# Editing a minibinder against an archaeal DUF2203 family protein

The target, a DUF2203 family protein: MSSEEGRILSTSFGSSNQGENHLFTPQEATRMLPDVREKMKALIEKKKLLDAQKDEVERYNLIGLRTDGSIEKAKRLDFLAEDMMKTIRELEDLGLTVRDIDFGLVDFPAERYGEKVFLCWRYGEEEVGYWHRPEEGFGGRRALKNQLVSPYLVS

The starting binder, 91 residues long: MNEIEILVIEAIYSILVYKLSKIRNRDVRYKLLYFLLRGGEEEEDDDDEEAAEIKRLIRELFKKAKKNGIAKELIKMQLIIILFDTPPDDQ

A model of the two together, with the target as the first chain:
């Protein structure tokens, strides 16, 4: 490992369990969005940088082919990967789950009529306005603010 | 450079690429990412059988790569990139 700023966070391990039991209301989850949005933006952009290096790393993926540039590039990508994991940990320490980086998908644990559900947010949405059952995922999510459907205020 | 050892290294690498690309469990993916970022050589007991098997393969690969002068940093980064990749299907 190389730089101190690339070293994530040997100390962040101790707080991860507190968020796991927390259940969010839609209003609480939406209030968190300024911070969550900023972190997800960073994560998405860093993933794009990582993906852009895929072809170059694959060109050097032949065991036994070594160049000075490929080793140095791998070390720089190590810093990027570490920083991404730090950001993922920070998000999960808030009690939410990063489901998909490329898609920008985040789930907040919640409760609806006594059953566990997830509030569902995708990067770019102005509020946390959807929910789904654990087994349904993004594809089965339902709006919270449908006036023709029963109130689904979770928690 | 031992031609037989290189073939074994390539075989282990191919098995790892396949196994990593098929992991759907996010916690297992993160567990393996942390393992690789810490160097990918630590022996730890792991209660997840899938993660434990993959960690053993990674340790064996890195050990053989080092014995044969192959830069493990390149292999490590390739594995890390695969672990960050989202399965192509839906999310």
């Amino acid at each position: 490992m190389s730089s101190e700023e690339g070293r994530i966070l040997s100390t962040s391990f101790g707080s991860s369990n507190q968020g796991e039991n927390h259940l969010f209301t839609p209003q609480e989850a939406t209030r968190m969005l300024p911070d969550v949005r900023e972190k997800m933006k960073a994560l998405i952009e860093k993933k794009k940088l990582l993906d852009a290096q895929k072809d170059e790393v694959e060109r050097y993926n032949l065991i036994g082919l070594r160049t000075d540039g490929s080793i140095e590039k791998a070390k720089r990508l190590d810093f990027l990967a570490e920083d991404m994991m730090k950001t993922i940990r920070e998000l999960e320490d808030l009690g939410l789950t990063v489901r998909d980086i490329d898609f920008g998908l985040v789930d907040f644990p919640a409760e609806r009529y006594g059953e566990k559900v997830f509030l569902c947010w995708r990067y770019g949405e102005e509020e946390v306005g959807y929910w789904h059952r654990p087994e349904e995922g993004f594809g089965g999510r339902r709006a919270l603010k449908n006036q023709l459907v029963s109130p689904y205020l979770v928690s | 450079m031992n031609e037989i050892e290189i073939l074994v290294i390539e075989a282990i690498y191919s098995i790892l690429v396949y196994k990593l690309s098929k992991i759907r469990n996010r916690d297992v993916r993160y567990k393996l990412l942390y393992f690789l970022l810490r160097g990918g050589e630590e022996e730890e007991d792991d209660d997840d059988e899938e993660a434990a098997e993959i960690k053993r393969l990674i340790r064996e690969l890195f050990k053989k790569a080092k014995k044969n002068g192959i830069a493990k940093e390149l292999i490590k980064m390739q594995l890390i990139i695969i672990l960050f990749d989202t399965p192509p299907d839906d999310q």

The site is mostly helical, with hydrophobic target residues such as L50, L77 and M85 among charged ones such as K47, D51, K54, R89 and E92. Binder helix 2 lies over target M85, while helix 4 runs from near the target's Y60–I63 loop toward its K47. All structures and outcomes here are computed predictions, judged at the interface, rather than measurements. Edited positions always belong to the binder, and the baseline is the best design so far.

## The surface around target M85

Mutant 1 changes Y to N at position 34, L to M at 37 and I to V at 70. Against the target, it is predicted to perform far worse than the baseline. Originally, binder Y34 and L37 both cover target M85, Y34 hydrogen-bonds to target R89, and I70 rests against target I63. The mutant cannot be placed reliably, so lost hydrophobic cover is only a possible explanation.

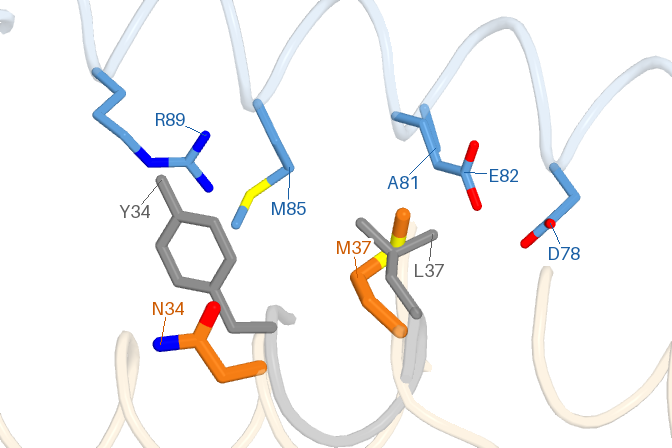
L to M at 37 and Y to N at 34, with old side chains gray, new ones orange, and target residues including E82, M85 and R89 blue. Each close-up shows one of several predicted models, with close polar atoms joined by dashes; some don't hold up in repeat predictions, and the text doesn't count them.

Mutant 2 has Y to L at position 34, L to F at 37 and T to N at 86. The predicted effect is strongly unfavorable. Again no dependable complex emerges. Binder T86 has no consistent target partner to lose, which casts suspicion on the helix 2 pair, although both replacements are hydrophobic.

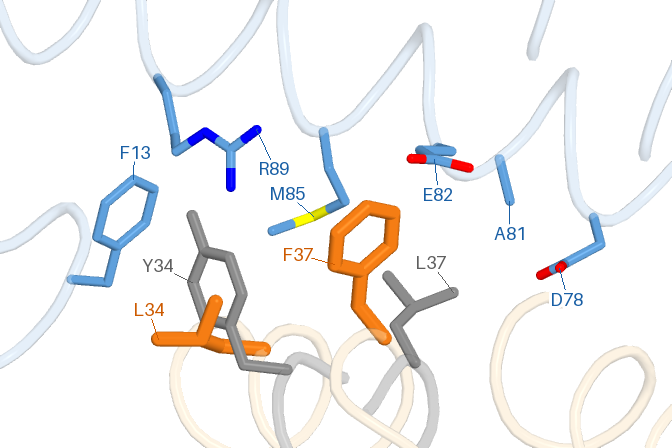
L to F at 37 and Y to L at 34, beside target A81, E82, M85 and R89.

Mutant 3 combines L to V at position 33, K to Y at 76 and F to W at 84. Predicted binding heads sharply downward. In the baseline, binder L33 touches target M85, K76 forms a salt bridge with target D78, and F84 nestles among target K47, L50, A81, M84, M85 and I101. Where the replacements would sit is too uncertain to say.

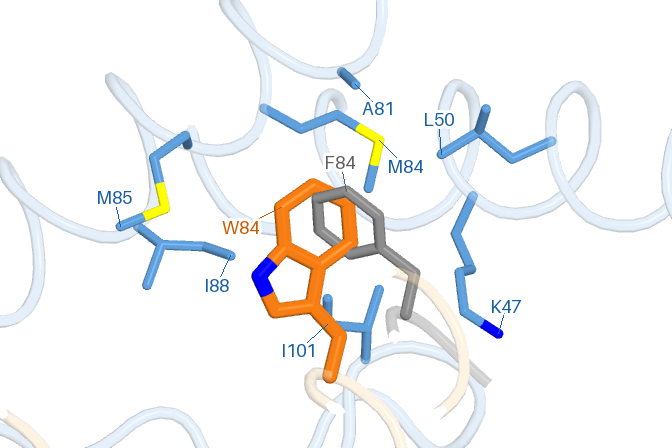
F to W at 84, among target L50, M84, M85 and I101.

Mutant 4 carries K to M at position 76, F to W at 84 and Q to A at 91. These edits leave a weaker predicted binder. Methionine cannot keep the salt bridge to target D78, and the larger ring at 84 reaches target I88 while leaving A81 and I101. Binder A91 only grazes the target, and Y34 loses its hydrogen bond. Since this complex can be modelled, W84 alone probably does not explain mutant 3.

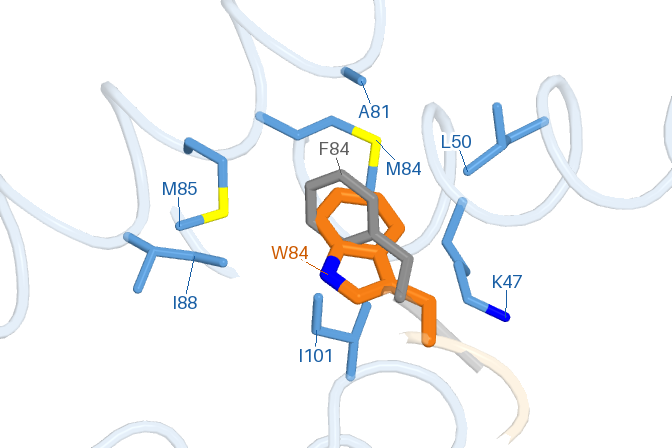
F to W at 84, with target L50, A81, I88 and I101.

Mutant 5 changes Y to W at position 34, I to A at 81 and Q to K at 91. The prediction is that complex formation is largely unaffected. Binder W34 covers target E82 and M85 without bonding to R89, A81 keeps target K54 but loses L50, and K91 brushes target D100. New contacts may compensate: binder Y30 hydrogen-bonds to target E92, and F84 reaches target I88. The starting design remains the baseline.

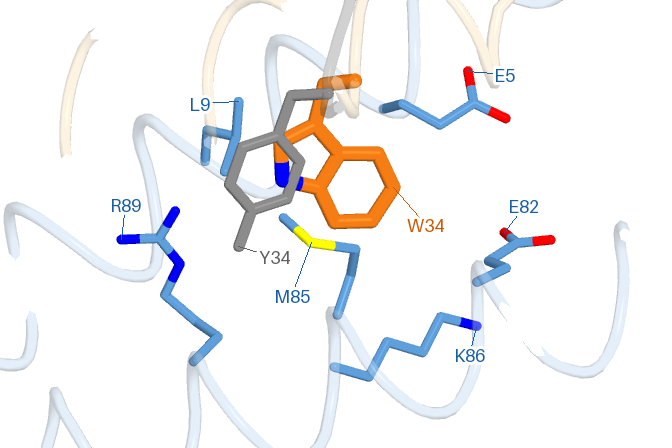
Y to W at 34, near target E82, M85 and R89.

## The target's Y60–I63 loop and charged rim

Mutant 6 has I to L at position 9, E to D at 10 and K to L at 76. This form is computed to perform far worse than the baseline. Binder I9 and E10 originally lean on target I63, and leucine at 76 cannot pair with target D78. Either change could matter, but there is no trustworthy arrangement to inspect.

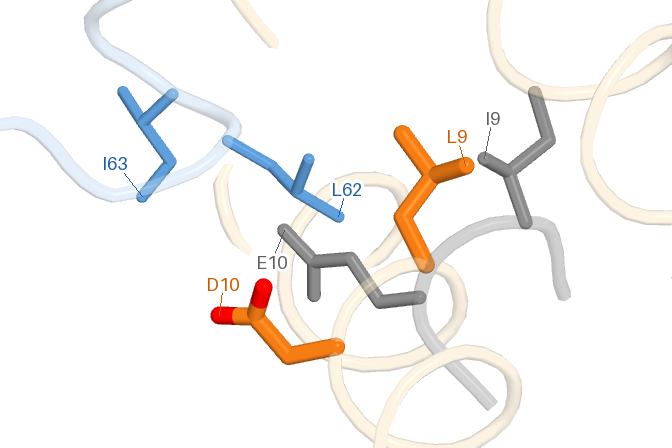
E to D at 10 and I to L at 9, beside target L62 and I63.

Mutant 7 combines I to L at position 12, Y to D at 34 and Q to K at 78. The effect on predicted binding is favorable, and all three edits enter the baseline. Binder Q78 simply rests against target V57, whereas K78 hydrogen-bonds to the backbone of target V57, E58 and Y60 and lies along Y60 and L62. Lysine suits such a spot because backbone carbonyls at a helix end welcome a positive hydrogen-bond donor.

Meanwhile, binder D34 trades tyrosine's contacts for a salt bridge with target R89, and position 12 stays out of steady contact. Both new polar interactions plausibly help, though neither is tested alone.

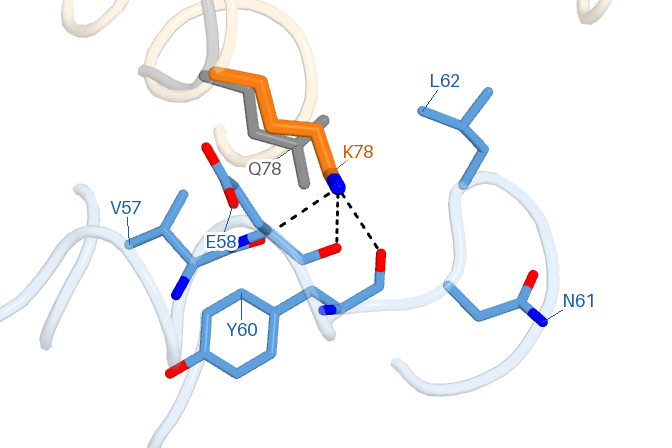
Q to K at 78, with target V57, E58, Y60 and L62.

Mutant 8 carries L to R at position 33, I to L at 81 and D to N at 85. Predicted binding drops steeply. The binder sits differently, with R33 pairing with target E92 where leucine covered target M85. Binder L81 and N85 make only glancing contacts, and the salt bridges from D85 to target K47 and K54 are gone. A charge at a hydrophobic contact may be driving the rearrangement.

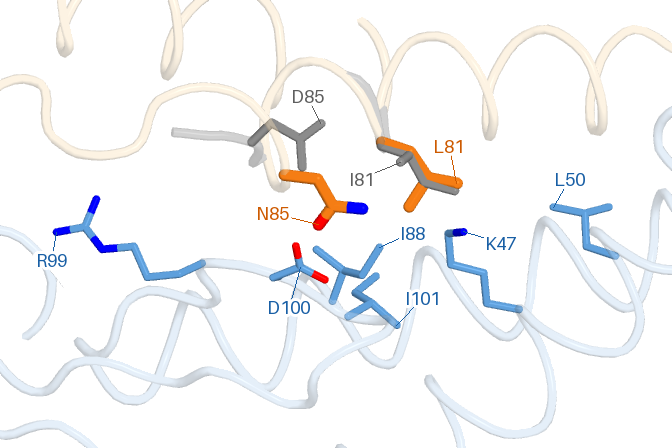
I to L at 81 and D to N at 85, with the binders overlaid near target K47, L50, I88 and R99.

Mutant 9 changes L to I at position 33, D to N at 85 and D to E at 89. This leaves a stronger predicted binder, which becomes the baseline. Binder I33 keeps the contact with target M85, and position 89 has no regular partner before or after. Binder D85 attracts target K47 and K54 but also sits near the negative D51; neutral N85 instead hydrogen-bonds to target K47 and D51. Relief of that repulsion is a reasonable explanation, although mutant 8 shows that N85 guarantees nothing in other company.

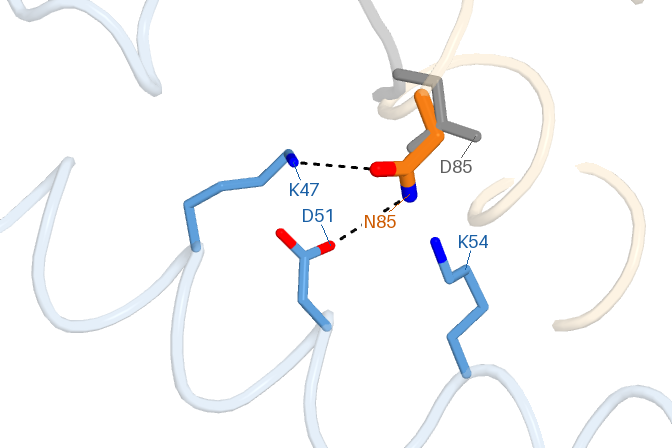
D to N at 85, among target K47, D51 and K54.

Mutant 10 has R to D at position 26, M to L at 77 and I to D at 81. Complex formation is expected to stay about the same, so the baseline stands. Position 26 switches its salt bridge from target E92 to R99, removing a pairing of like charges. Binder L77 keeps target A74 and L77 but loses D78. Binder D81 gives up target L50 and V57 and gains a salt bridge to K54, close to the negative D51. With binder K78 also losing some backbone bonds, gains and losses may cancel.

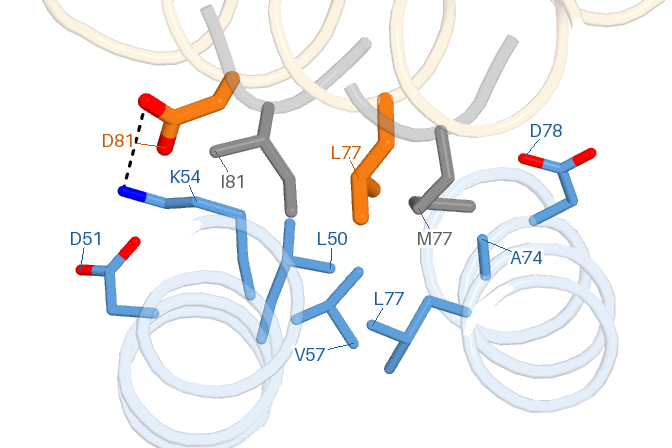
M to L at 77 and I to D at 81, with target D51, K54, A74 and L77.

Mutant 11 combines L to H at position 37, N to D at 68 and N to D at 85. Against the target, its predicted performance is worse than the baseline's. Binder H37 gains a hydrogen bond to target D78 but loses leucine's contact with M85, while D68 skims target R66. Binder D85 pairs with target K54 and again faces D51. That fits the repulsion argument without isolating it.

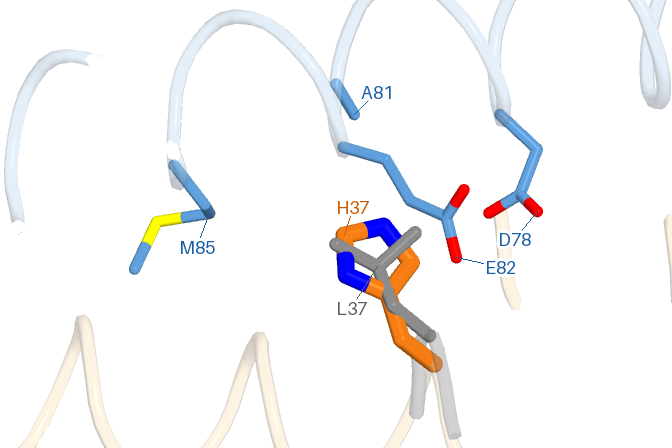
L to H at 37, beside target D78, A81, E82 and M85.

## Binder helix 4, its leading loop and helix 2

Mutant 12 carries I to V at position 70, A to N at 71 and I to K at 75. The computed effect on binding is very unfavorable. The original side chains meet target I63, I71 and L62, respectively. In the mutant, the binder shifts and none of the replacements holds a lasting contact. Shorter or more polar side chains seem, together, a poor match for this hydrophobic patch.

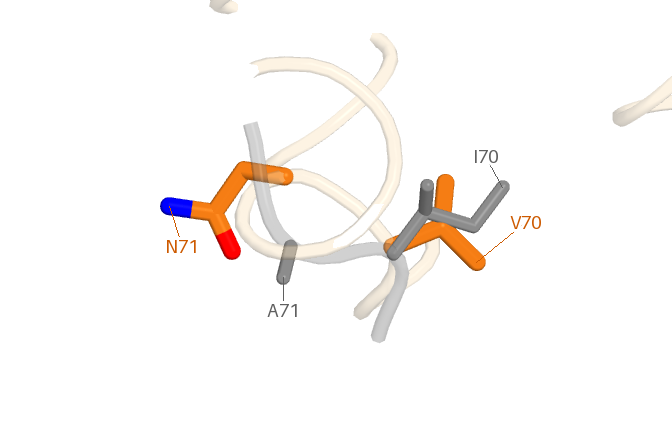
A to N at 71 and I to V at 70, with the binders overlaid and no target residues drawn.

Mutant 13 changes D to W at position 34, M to W at 77 and F to L at 84. The direction for predicted binding is steeply downward. Binder W34 exchanges the salt bridge to target R89 for contact with E82 and M85. Binder W77 reaches target L50 and bonds to the backbone of A74, but L84 only skims the pocket that phenylalanine occupies. An underfilled pocket is a plausible cause, alongside the lost charge pair.

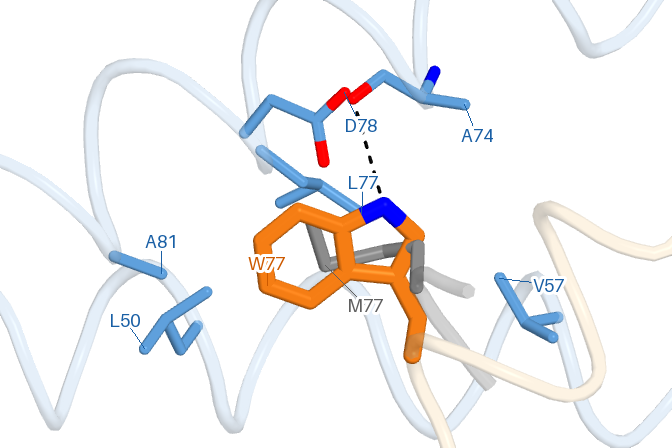
M to W at 77, among target L50, A74, L77 and D78.

Mutant 14 has Y to W at position 13, Y to Q at 30 and E to Q at 73. The result is a much weaker predicted binder. Position 13 still touches target L62. Binder Q30 hydrogen-bonds to target E92 but abandons M85 and I88, and Q73 loses target K75. The whole binder shifts, suggesting that the new hydrogen bond cannot replace the lost packing.

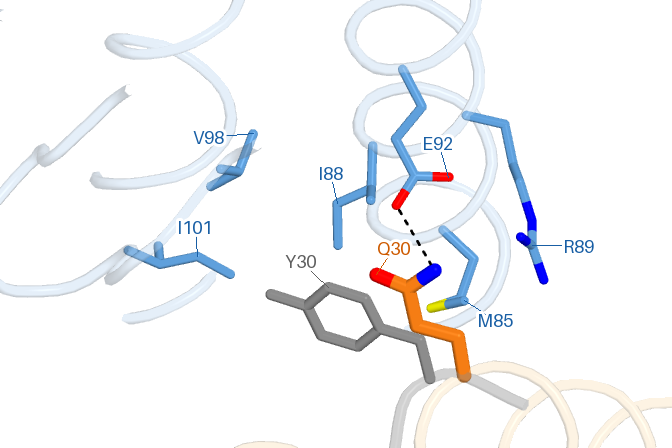
Y to Q at 30, with target M85, I88 and E92.

Mutant 15 combines D to E at position 34, L to V at 74 and M to A at 77. In the model, complex formation is essentially unaffected, and the edits are not kept. Binder E34 preserves the salt bridge to target R89 and adds contact with M85. The smaller V74 retains target Y60 but loses S70, while A77 retains only target A74. Binder I81 now reaches target L77, perhaps covering for the missing methionine.

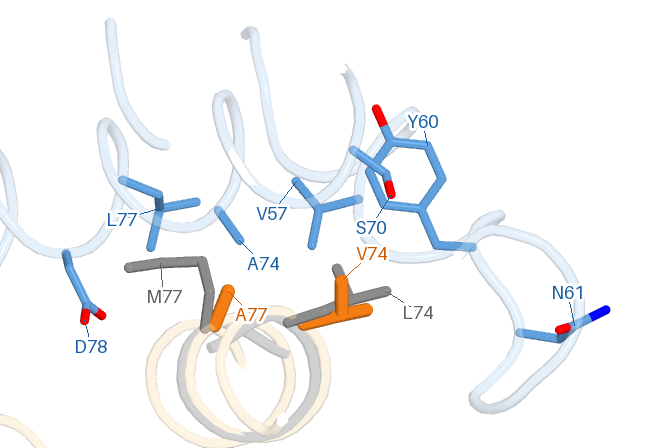
L to V at 74 and M to A at 77, near target Y60, S70, A74 and L77.

Mutant 16 carries A to I at position 71, E to D at 73 and L to S at 74. It is predicted to perform far below the baseline. Position 71 still meets target I71, but binder D73 loses target K75, and S74 loses target Y60 and only brushes S70. Binder K78 also lets go of target E58 and L62. Given the tolerance for valine, position 74 may need hydrophobic character more than length.

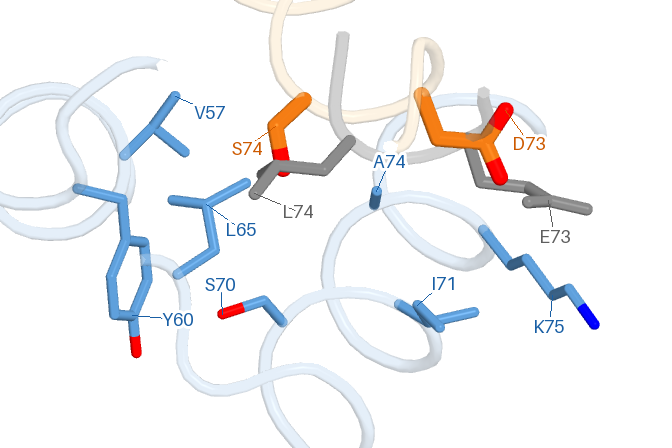
L to S at 74 and E to D at 73, with target Y60, S70, A74 and K75.

## The target's L50 pocket and nearby strand

Mutant 17 changes Y to F at position 30, F to K at 84 and N to Q at 85. The predicted effect is heavily unfavorable. No reliable complex remains to compare with the baseline's contacts. Putting lysine into the hydrophobic pocket around target L50 and M84 is the obvious chemical suspect, but the missing hydroxyl at 30 and longer amide at 85 cannot be cleared.

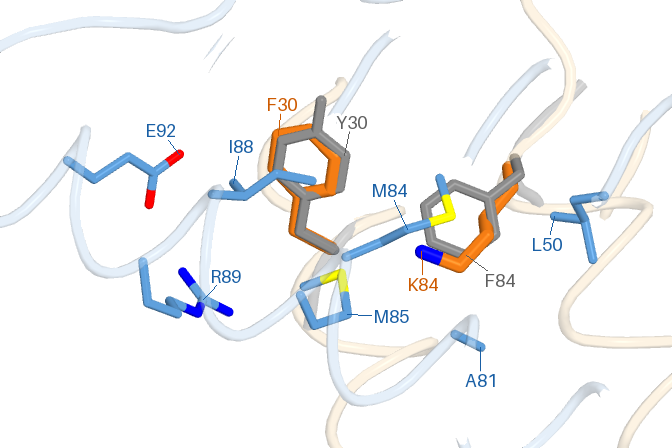
F to K at 84 and Y to F at 30, overlaid on the baseline near target L50, M84, M85 and I88.

Mutant 18 has R to H at position 26, I to N at 81 and P to A at 88. Predicted binding falls a long way. Binder H26 bonds to the backbone of target R99 but lacks the salt bridge to E92. Binder N81 keeps only target K54, and A88 loses a faint contact with target D100. Mutant 10 tolerates edits at both 26 and 81, so its replacement salt bridges may make the difference; the contacts do not settle it.

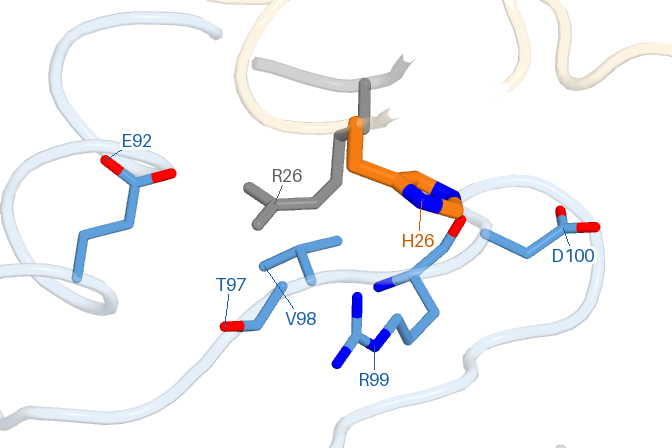
R to H at 26, beside target E92, T97 and R99.

## The whole interface

The best design overall is mutant 9: MNEIEILVIEALYSILVYKLSKIRNRDVRYKLIDFLLRGGEEEEDDDDEEAAEIKRLIRELFKKAKKNGIAKELIKMKLIIILFNTPPEDQ

It carries I to L at position 12, L to I at 33, Y to D at 34, Q to K at 78, D to N at 85 and D to E at 89. Its interface is modelled with confidence, and its predicted binding is far better than the starting design's.

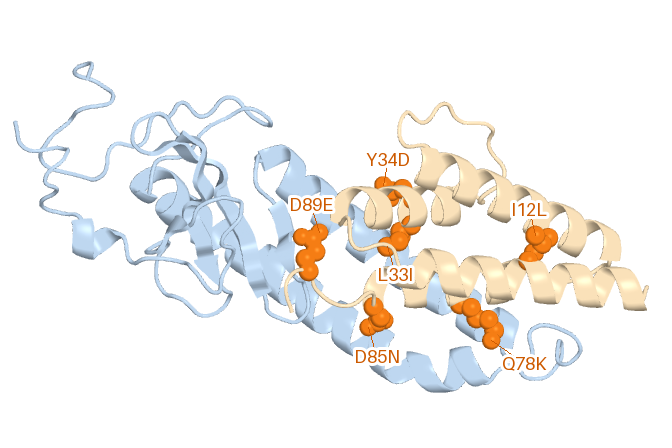
The final complex, with the target pale blue, the binder pale orange and side chains that differ from the start as orange spheres.

The predictions favor a hydrophobic center, with binder F84 in the pocket around target L50 and M84, and Y30, I33 and L37 covering target M85. They also favor nonpolar residues at binder positions 70, 74 and 75 against the target's loop. Around these, the preferred polar partners are an acid at 34 for target R89, lysine at 76 for target D78, lysine at 78 for the backbone of target V57, E58 and Y60, and asparagine at 85 between target K47 and D51.

Binder positions 77 and 81 accept smaller side chains in some combinations, and 26 may work with either charge if it finds a salt bridge. Because the edits come in groups, these preferences are inferences. On that footing, the predictions argue against shrinking or charging position 84, making the cover over target M85 polar at 30, 33 or 37, stripping the hydrophobic contacts from the target's loop, and returning an acid to position 85.